Client: The target is the putative pre-16S rRNA nuclease from Bacteria, with this sequence: MTWRRRWLAIDLGDRRVGLAVSDPAGMIASPAGFVERRAGKRPPLTALLAKATELEAEGFIVGLPLDQQGEDTPRAEEARRLAQELTTRTGLPAELVDERFTTAAALRAVQAMEGTTRDRKGDVDALAATILLQHALRSMELRTDTAHGPEARNE
The starting design, a minibinder of 69 residues, reads: MSREKQAWLLQVMREEFRIDVKEKGPKSPEAGRKAGIEAEELIEDAFKNNMDIEKAEQKMFDIEDKYLN

Backbone model:
Amino acid sequence: MTWRRRWLAIDLGDRRVGLAVSDPAGMIASPAGFVERRAGKRPPLTALLAKATELEAEGFIVGLPLDQQGEDTPRAEEARRLAQELTTRTGLPAELVDERFTTAAALRAVQAMEGTTRDRKGDVDALAATILLQHALRSMELRTDTAHGPEARNE
Amino acid sequence: MSREKQAWLLQVMREEFRIDVKEKGPKSPEAGRKAGIEAEELIEDAFKNNMDIEKAEQKMFDIEDKYLN
């Protein structure tokens, strides 16, 4: 099962990039903090690669913030470029995950309404990344079960 | 972190700095030369002293703020 690995999930925000990491078998997501980013600048590739190295990541999950119509936004284009850079620099897989169907987007929306100055520790950023990662792990598991499920075997 | 991985990350940092210089532009030609000198000195110091990569990156951003638009 090639998808079973330690994943690092990356959830791009304006001021912070939320992080989550899975166990080596790719089953359980845990918060992994955040890195700061400079507003209006490219994602902090050096810091993200440093975190991936420290956490011994074997693959990346990058949140893809599409608009309500499923079209790319500037942030989604940024996510696509980051995923490509991560793979180019590491040789590891980077998967884009549609955020529209996760509670991570709702959590970030609630935080934005309450003001960013109240979350000094980045707990919301790391939690949003954790939700994203757990969703991605479940989705990959379901695709694998469908390909090798009892129906395929019986047919 | 191994010395090999630290060197690799510092090389990534050097490349990101070069992109930032191209995109932002220096405040003046002399500022551009100074930024390049200070960035290389930082990278050498970070490797020599096993500096935390996130700390080194913050120092690089301080150099950019000083010399780039």
Everything said here about structure or binding is computed, not measured. The first design makes one mutation, E to R at position 54, in the binder's helix 3. The old glutamate forms a salt bridge with the target's K51. How is the predicted favourability of binding affected?

Consultant: It is essentially unaffected, so the starting design remains the incumbent. The new arginine sits near K51, positive beside positive, which should be a poor exchange. Elsewhere, the binder's W8 picks up a contact with the target's T90. That may offset the lost salt bridge, though the contacts don't settle it.

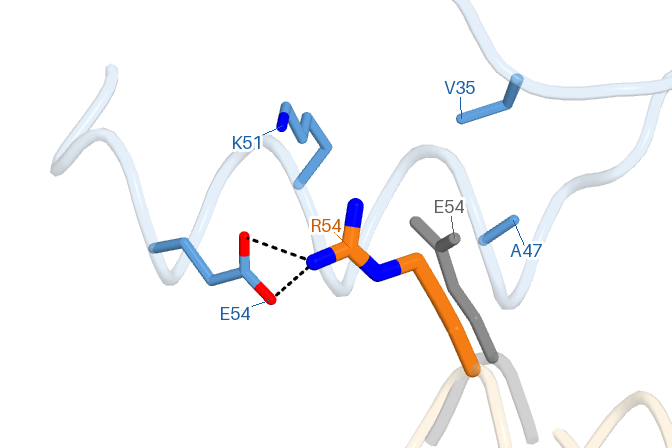
E to R at position 54, with the old side chain in gray, the new one in orange and the target's V35, A47, K51 and E54 in blue. Here and below, any dashes link polar atoms that lie close in one sampled model; the text goes by what most predictions agree on, which may be fewer bonds.

Client: The next design carries two mutations in helix 1: R to K at position 3 and E to Q at position 16. R3 has no steady contact with the target. E16 has a salt bridge with the target's R42, a hydrogen bond to R42 from its own backbone, and a contact with L45. Is this a stronger or a weaker candidate?

Consultant: Stronger, by prediction, and it becomes the incumbent with both mutations. K3 still touches nothing steadily. Q16 gives up the salt bridge but stays against R42 and L45. Meanwhile the binder's E57 gains a salt bridge with R42, and its F61 now rests against R42 too. Perhaps a neutral residue at 16 leaves R42 freer to pair with E57, but the two mutations came together, so neither can be given the credit.

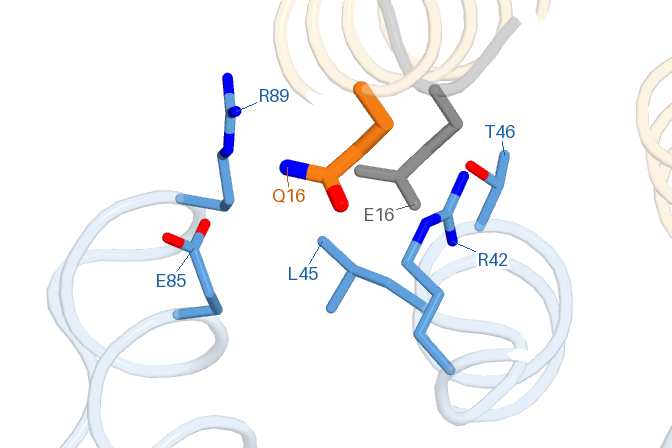
E to Q at position 16, with the target's R42, L45, T46, E85 and R89.

Client: Now F to L at position 61, in helix 3. In the incumbent, that phenylalanine lies against the target's R38, K41 and R42. Does the variant hold on to the target more tightly?

Consultant: Seemingly not; its grip is predicted to loosen, and the incumbent stays. L61 still reaches R38 and K41 but loses R42. The binder's E57 loses its salt bridge with R42 and Q16 its contact there, while E23 gains a salt bridge with R42 and V12 a contact with L45. A likely reason is that leucine is smaller and lacks the aromatic face that can sit well against positively charged side chains.

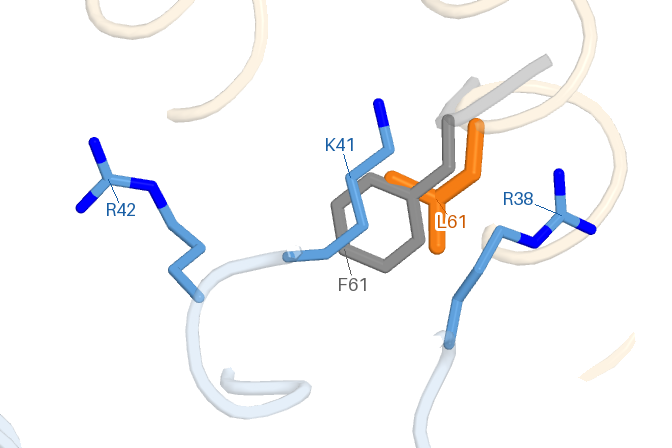
F to L at position 61, with the target's R38, K41 and R42.

Client: The next mutation is M to K at position 1, in the loop before helix 1. The methionine only grazes the target's A50, T53 and E54. True or false: compared with the incumbent, this changes binding very little?

Consultant: True, as far as the prediction goes, and the incumbent is kept. K1 makes no steady contact with the target. With so little contact to lose at this end of the binder, a small effect is plausible.

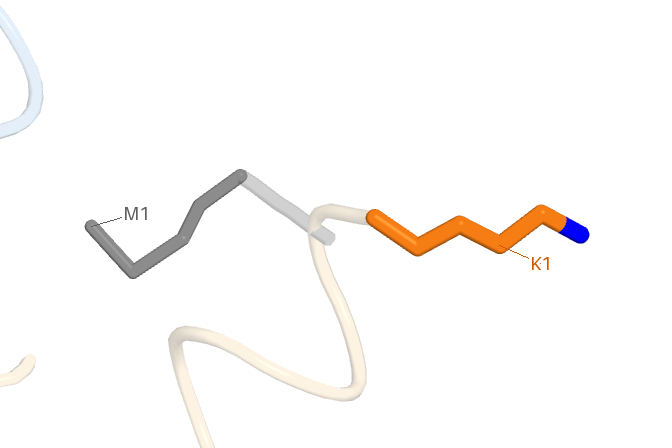
M to K at position 1, with the old binder laid onto the new pose and no target residue close enough to be drawn.

Client: Two mutations in helix 1 come next: E to I at position 15 and D to N at position 20. E15 forms a salt bridge with the target's R89, and D20 both touches R42 and forms a salt bridge with it. Does this variant bind less well than the incumbent?

Consultant: Yes, far less well by prediction, so the incumbent stands. The model can't place this variant reliably, so there are no new contacts to interpret. Both mutations remove a negative charge that faced a target arginine, which probably hurts, but the pair can't be separated here.

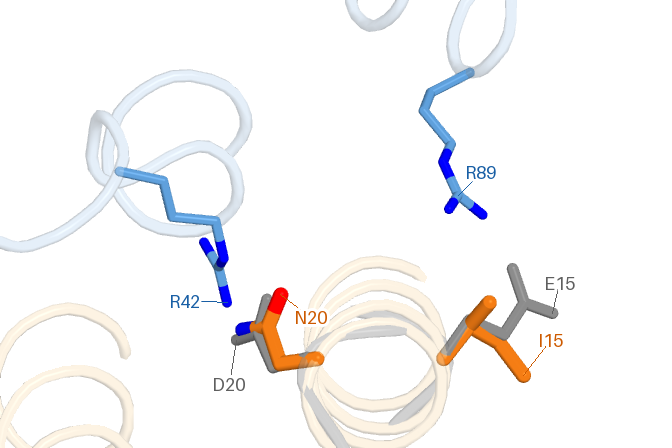
E to I at position 15 and D to N at position 20, with the variant laid onto the earlier design's pose and the target's R42 and R89.

Client: Next is E to W at position 57, in helix 3. That glutamate is busy: it has a salt bridge with the target's R42, contacts with P44 and T46, and side-chain hydrogen bonds to T46 and to the backbone of T46 and A47. Does the mutation favour or disfavour binding?

Consultant: It strongly disfavours predicted binding, and the incumbent is unchanged. Again, the variant's pose is too uncertain to read contacts from. Tryptophan is bulky and uncharged, so it can't replace the salt bridge and probably crowds a closely fitted spot.

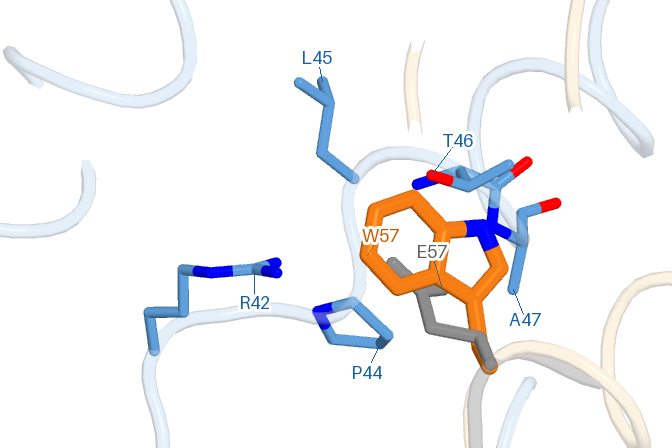
E to W at position 57, with the variant laid onto the earlier design's pose and the target's R42, P44, L45, T46 and A47.

Client: At the same position, take E to Y instead. Tyrosine is also aromatic, but it has a hydroxyl group that can hydrogen-bond. The glutamate it replaces has the same contacts with R42, P44, T46 and A47. How does the favourability of binding change?

Consultant: It goes down, again by a large predicted margin, and the incumbent remains. This variant has no dependable pose either. A hydroxyl group doesn't supply the negative charge that glutamate offers R42, which may be why it fares no better than tryptophan.

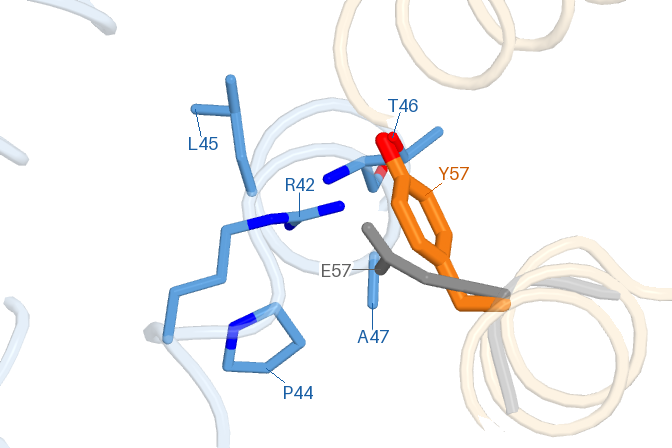
E to Y at position 57, with the variant laid onto the earlier design's pose and the target's R42, P44, L45, T46 and A47.

Client: Back in helix 1, the mutation is L to F at position 9. The leucine sits against the target's T46, L49 and A50. Is this variant a stronger or a weaker candidate?

Consultant: Much weaker, by prediction, so L9 stays in the incumbent. F9 keeps L49 and A50 and swaps T46 for T53. The count of neighbours barely changes, so the contacts alone don't explain the size of the drop. One possibility is that the larger ring doesn't fit where leucine did.

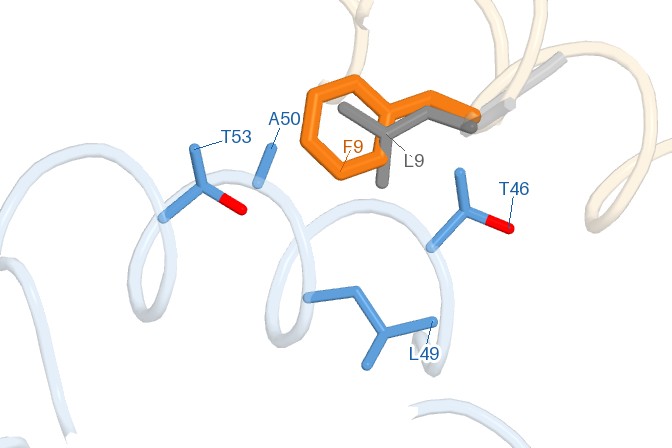
L to F at position 9, with the target's T46, L49, A50 and T53.

Client: Next, D to H at position 65, towards the end of helix 3. The aspartate forms salt bridges with the target's R38 and K41. Does the variant hold on more tightly?

Consultant: Seemingly not; its predicted grip loosens greatly, and the incumbent is kept. H65 only brushes K41, and both salt bridges are gone. The binder's Q58 also loses its backbone's hydrogen bond to R38. Histidine is mostly neutral at ordinary pH and positive when charged, so it is a poor partner for a lysine and an arginine.

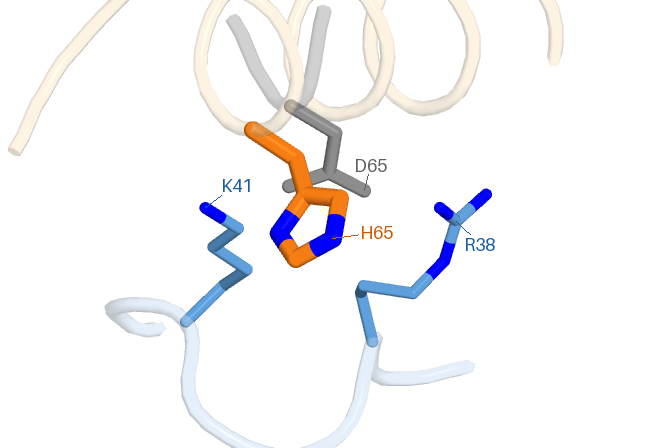
D to H at position 65, with the target's R38 and K41.

Client: One position earlier, the mutation is E to R at 64. In the incumbent, E64 makes only light contact with the target's K41 and R42. True or false: this changes binding very little?

Consultant: False; predicted binding deteriorates badly, and the incumbent stands. R64 comes close to the target's R42, so two positive charges face each other. The binder's E57 gains a hydrogen bond to the backbone of L45 and F61 a contact with P44, yet the variant still falls far behind. The likely cause is charge repulsion, in a region already rich in lysine and arginine.

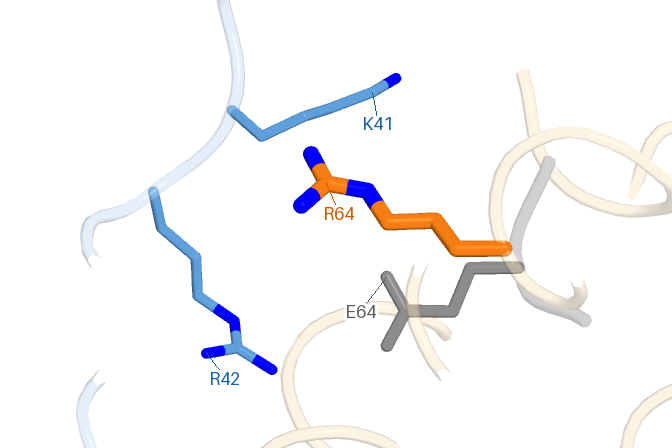
E to R at position 64, with the target's K41 and R42.

Client: The next design pairs Q to L at position 16 with E to Y at position 64. Q16 rests against the target's R42 and L45, and E64 lightly touches K41 and R42. Does it bind less well than the incumbent?

Consultant: Yes, far less well by prediction, and the incumbent keeps both residues. The modelled pose isn't trustworthy, so the new contacts are unknown. Leucine gives up polarity beside R42 and tyrosine gives up a negative charge near K41 and R42. Either could contribute, and this design can't say which matters more.

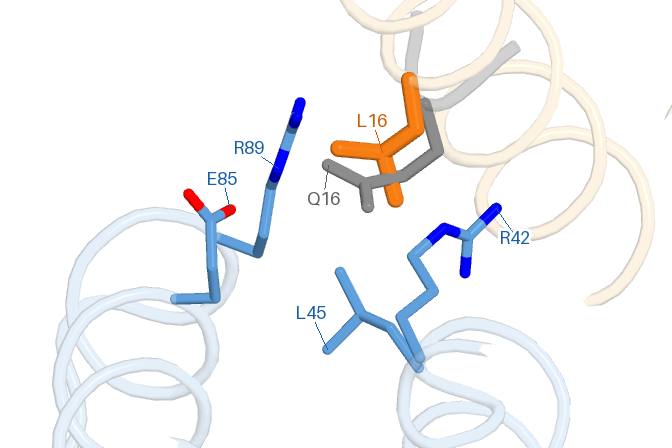
Q to L at position 16, with the variant laid onto the earlier design's pose and the target's R42, L45, E85 and R89.

Client: Position 61 again, this time F to Q. The phenylalanine's contacts are with R38, K41 and R42 on the target. Does the mutation favour or disfavour binding?

Consultant: It disfavours it, with a large predicted loss, so F61 remains in the incumbent. Q61 touches only R38, and the binder's E57 loses its salt bridge with R42. Glutamine is polar and has no aromatic ring, so it probably can't cover the neighbouring side chains as phenylalanine does.

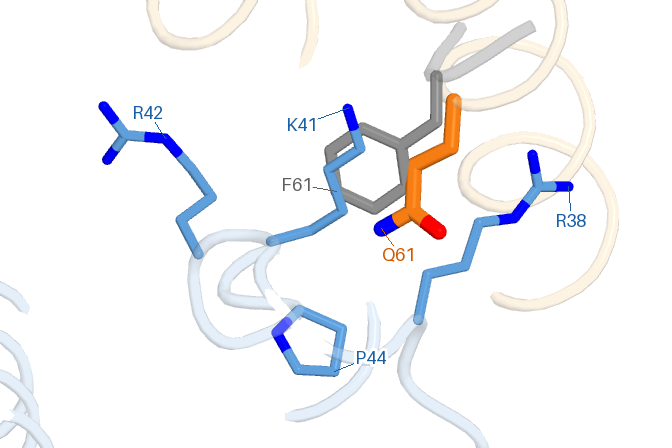
F to Q at position 61, with the target's R38, K41, R42 and P44.

Client: Also in helix 3, consider I to R at position 53. The isoleucine sits against the target's T46 and A50. How is the favourability of binding affected?

Consultant: It goes down sharply, according to the prediction, and the incumbent holds. The model finds no pose it can stand behind. A long, charged side chain in place of a compact greasy one is probably hard to accommodate against A50.

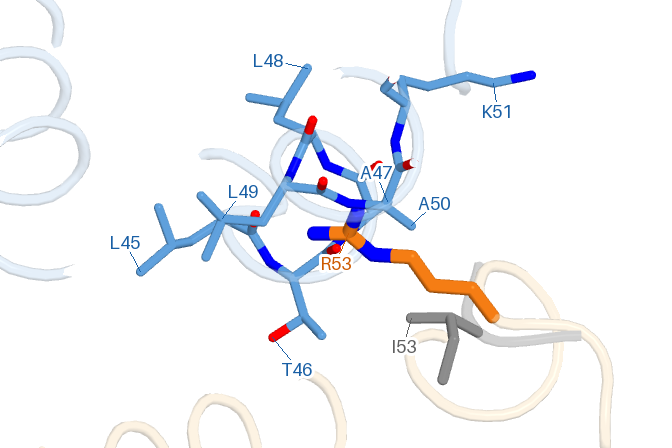
I to R at position 53, with the variant laid onto the earlier design's pose and the target's L45, T46, A47, L48, L49, A50 and K51.

Client: Next is D to P at position 20, within helix 1. The aspartate touches the target's R42 and forms a salt bridge with it. Stronger or weaker?

Consultant: Much weaker, by prediction, and D20 is retained. The whole pose shifts and P20 has no steady contact with the target. The binder's L9 loses T46, Q16 loses R42, and E57 loses its salt bridge with R42. Proline tends to disrupt a helix and also removes the charge, so damage beyond the mutated position is no surprise.

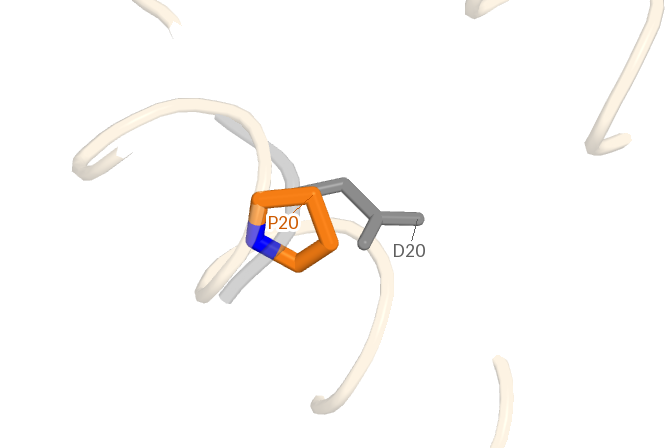
D to P at position 20, with the old binder laid onto the new pose and no target residue close enough to be drawn.

Client: Position 61 once more, now F to M, replacing the ring that lies against R38, K41 and R42 with a long, flexible, greasy chain. Does this variant hold on more tightly?

Consultant: Seemingly not; its predicted grip loosens, though less drastically than with glutamine, and the incumbent stays. M61 keeps R38 and K41 but loses R42. The binder's Q16 and E57 lose their contacts with R42 as well, while E23 gains a salt bridge with it. This resembles leucine at the same position, and suggests that greasiness without the aromatic ring is only a partial substitute.

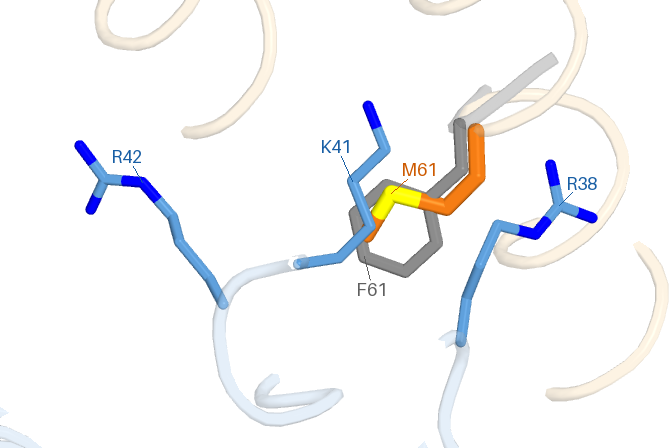
F to M at position 61, with the target's R38, K41 and R42.

Client: Now E to D at position 54, which keeps the charge but shortens the side chain. In the incumbent, E54 rests against the target's V35 and A47, and its side chain hydrogen-bonds to the backbone of E36. True or false: this changes binding very little?

Consultant: False; predicted binding deteriorates, and the incumbent is unchanged. D54 still touches A47, but the contact with V35 and the hydrogen bond to E36 are lost. The shorter side chain probably can't reach them.

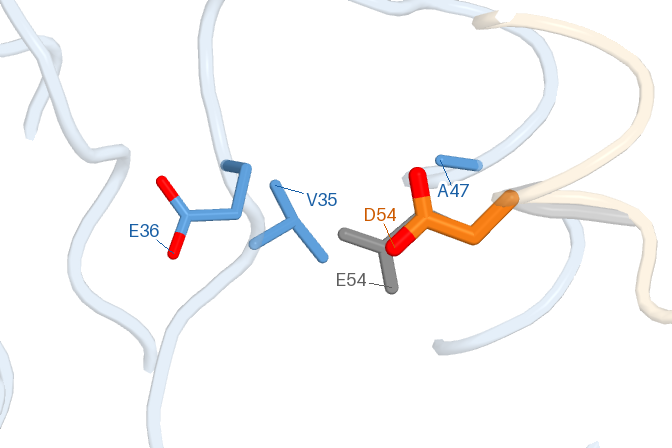
E to D at position 54, with the target's V35, E36 and A47.

Client: Next, K to Q at position 5, near the start of helix 1. The lysine rests against the target's T53. Does this variant bind less well than the incumbent?

Consultant: No, it is predicted to bind better, and it becomes the incumbent. Q5 still rests against T53, and the binder's M1 now does too. That extra contact may help, but it is a modest change and doesn't fully explain the gain.

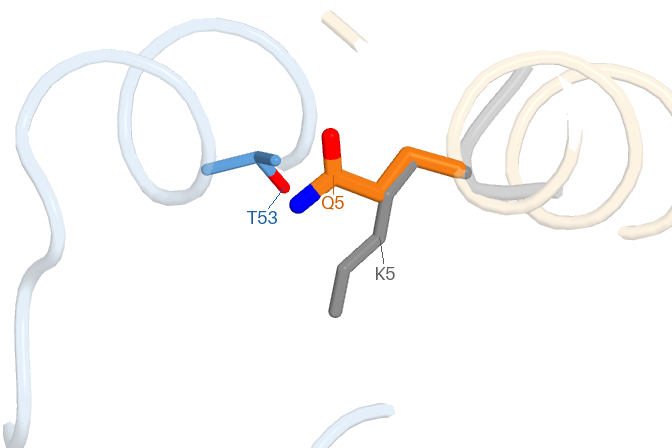
K to Q at position 5, with the target's T53.

Client: Which design is the overall best, then?

Consultant: That last incumbent, which carries R to K at position 3, K to Q at position 5 and E to Q at position 16. It is predicted to bind better than the starting design, and its modelled interface is confident. Its sequence is: MSKEQQAWLLQVMREQFRIDVKEKGPKSPEAGRKAGIEAEELIEDAFKNNMDIEKAEQKMFDIEDKYLN

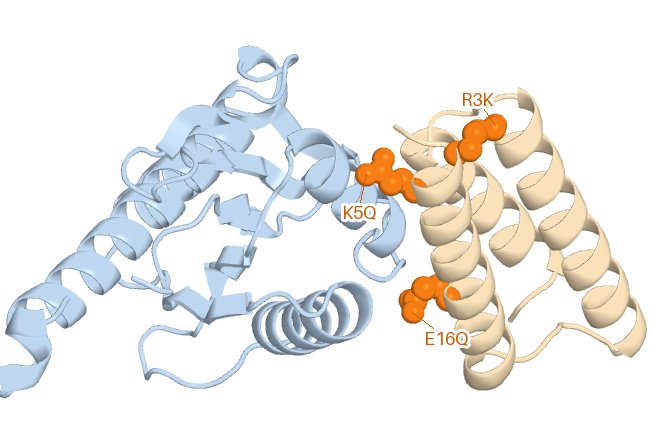
The whole final complex, with the target in pale blue, the binder in pale orange and the side chains that differ from the start as orange spheres.

Client: What does this target want from a binder?

Consultant: The predictions favor a two-helix grip. The target's loop, with R38, K41 and R42, is strongly positive and calls for negative side chains. On the binder, D65 and E57 look essential, and E64 shouldn't become arginine. D20 shouldn't become proline, and its loss alongside E15's is also costly, though that pair was never separated. F61 wants an aromatic ring: leucine and methionine lose ground, and glutamine loses more.

Against the target's helix residues T46, L49 and A50, the predictions favor compact greasy side chains: leucine at 9 rather than phenylalanine, and isoleucine at 53 rather than arginine. At 54, glutamate beats aspartate in the later background, although arginine made little difference in the starting one. At 16, glutamine appears in the better design and leucine in a much worse one, each alongside another mutation, so that preference is tentative. The edge near T53 is more forgiving: lysine at 1 changes little, and glutamine at 5 is favored over lysine. What to avoid is added positive charge near the loop, bulky aromatics at 57, and proline within helix 1.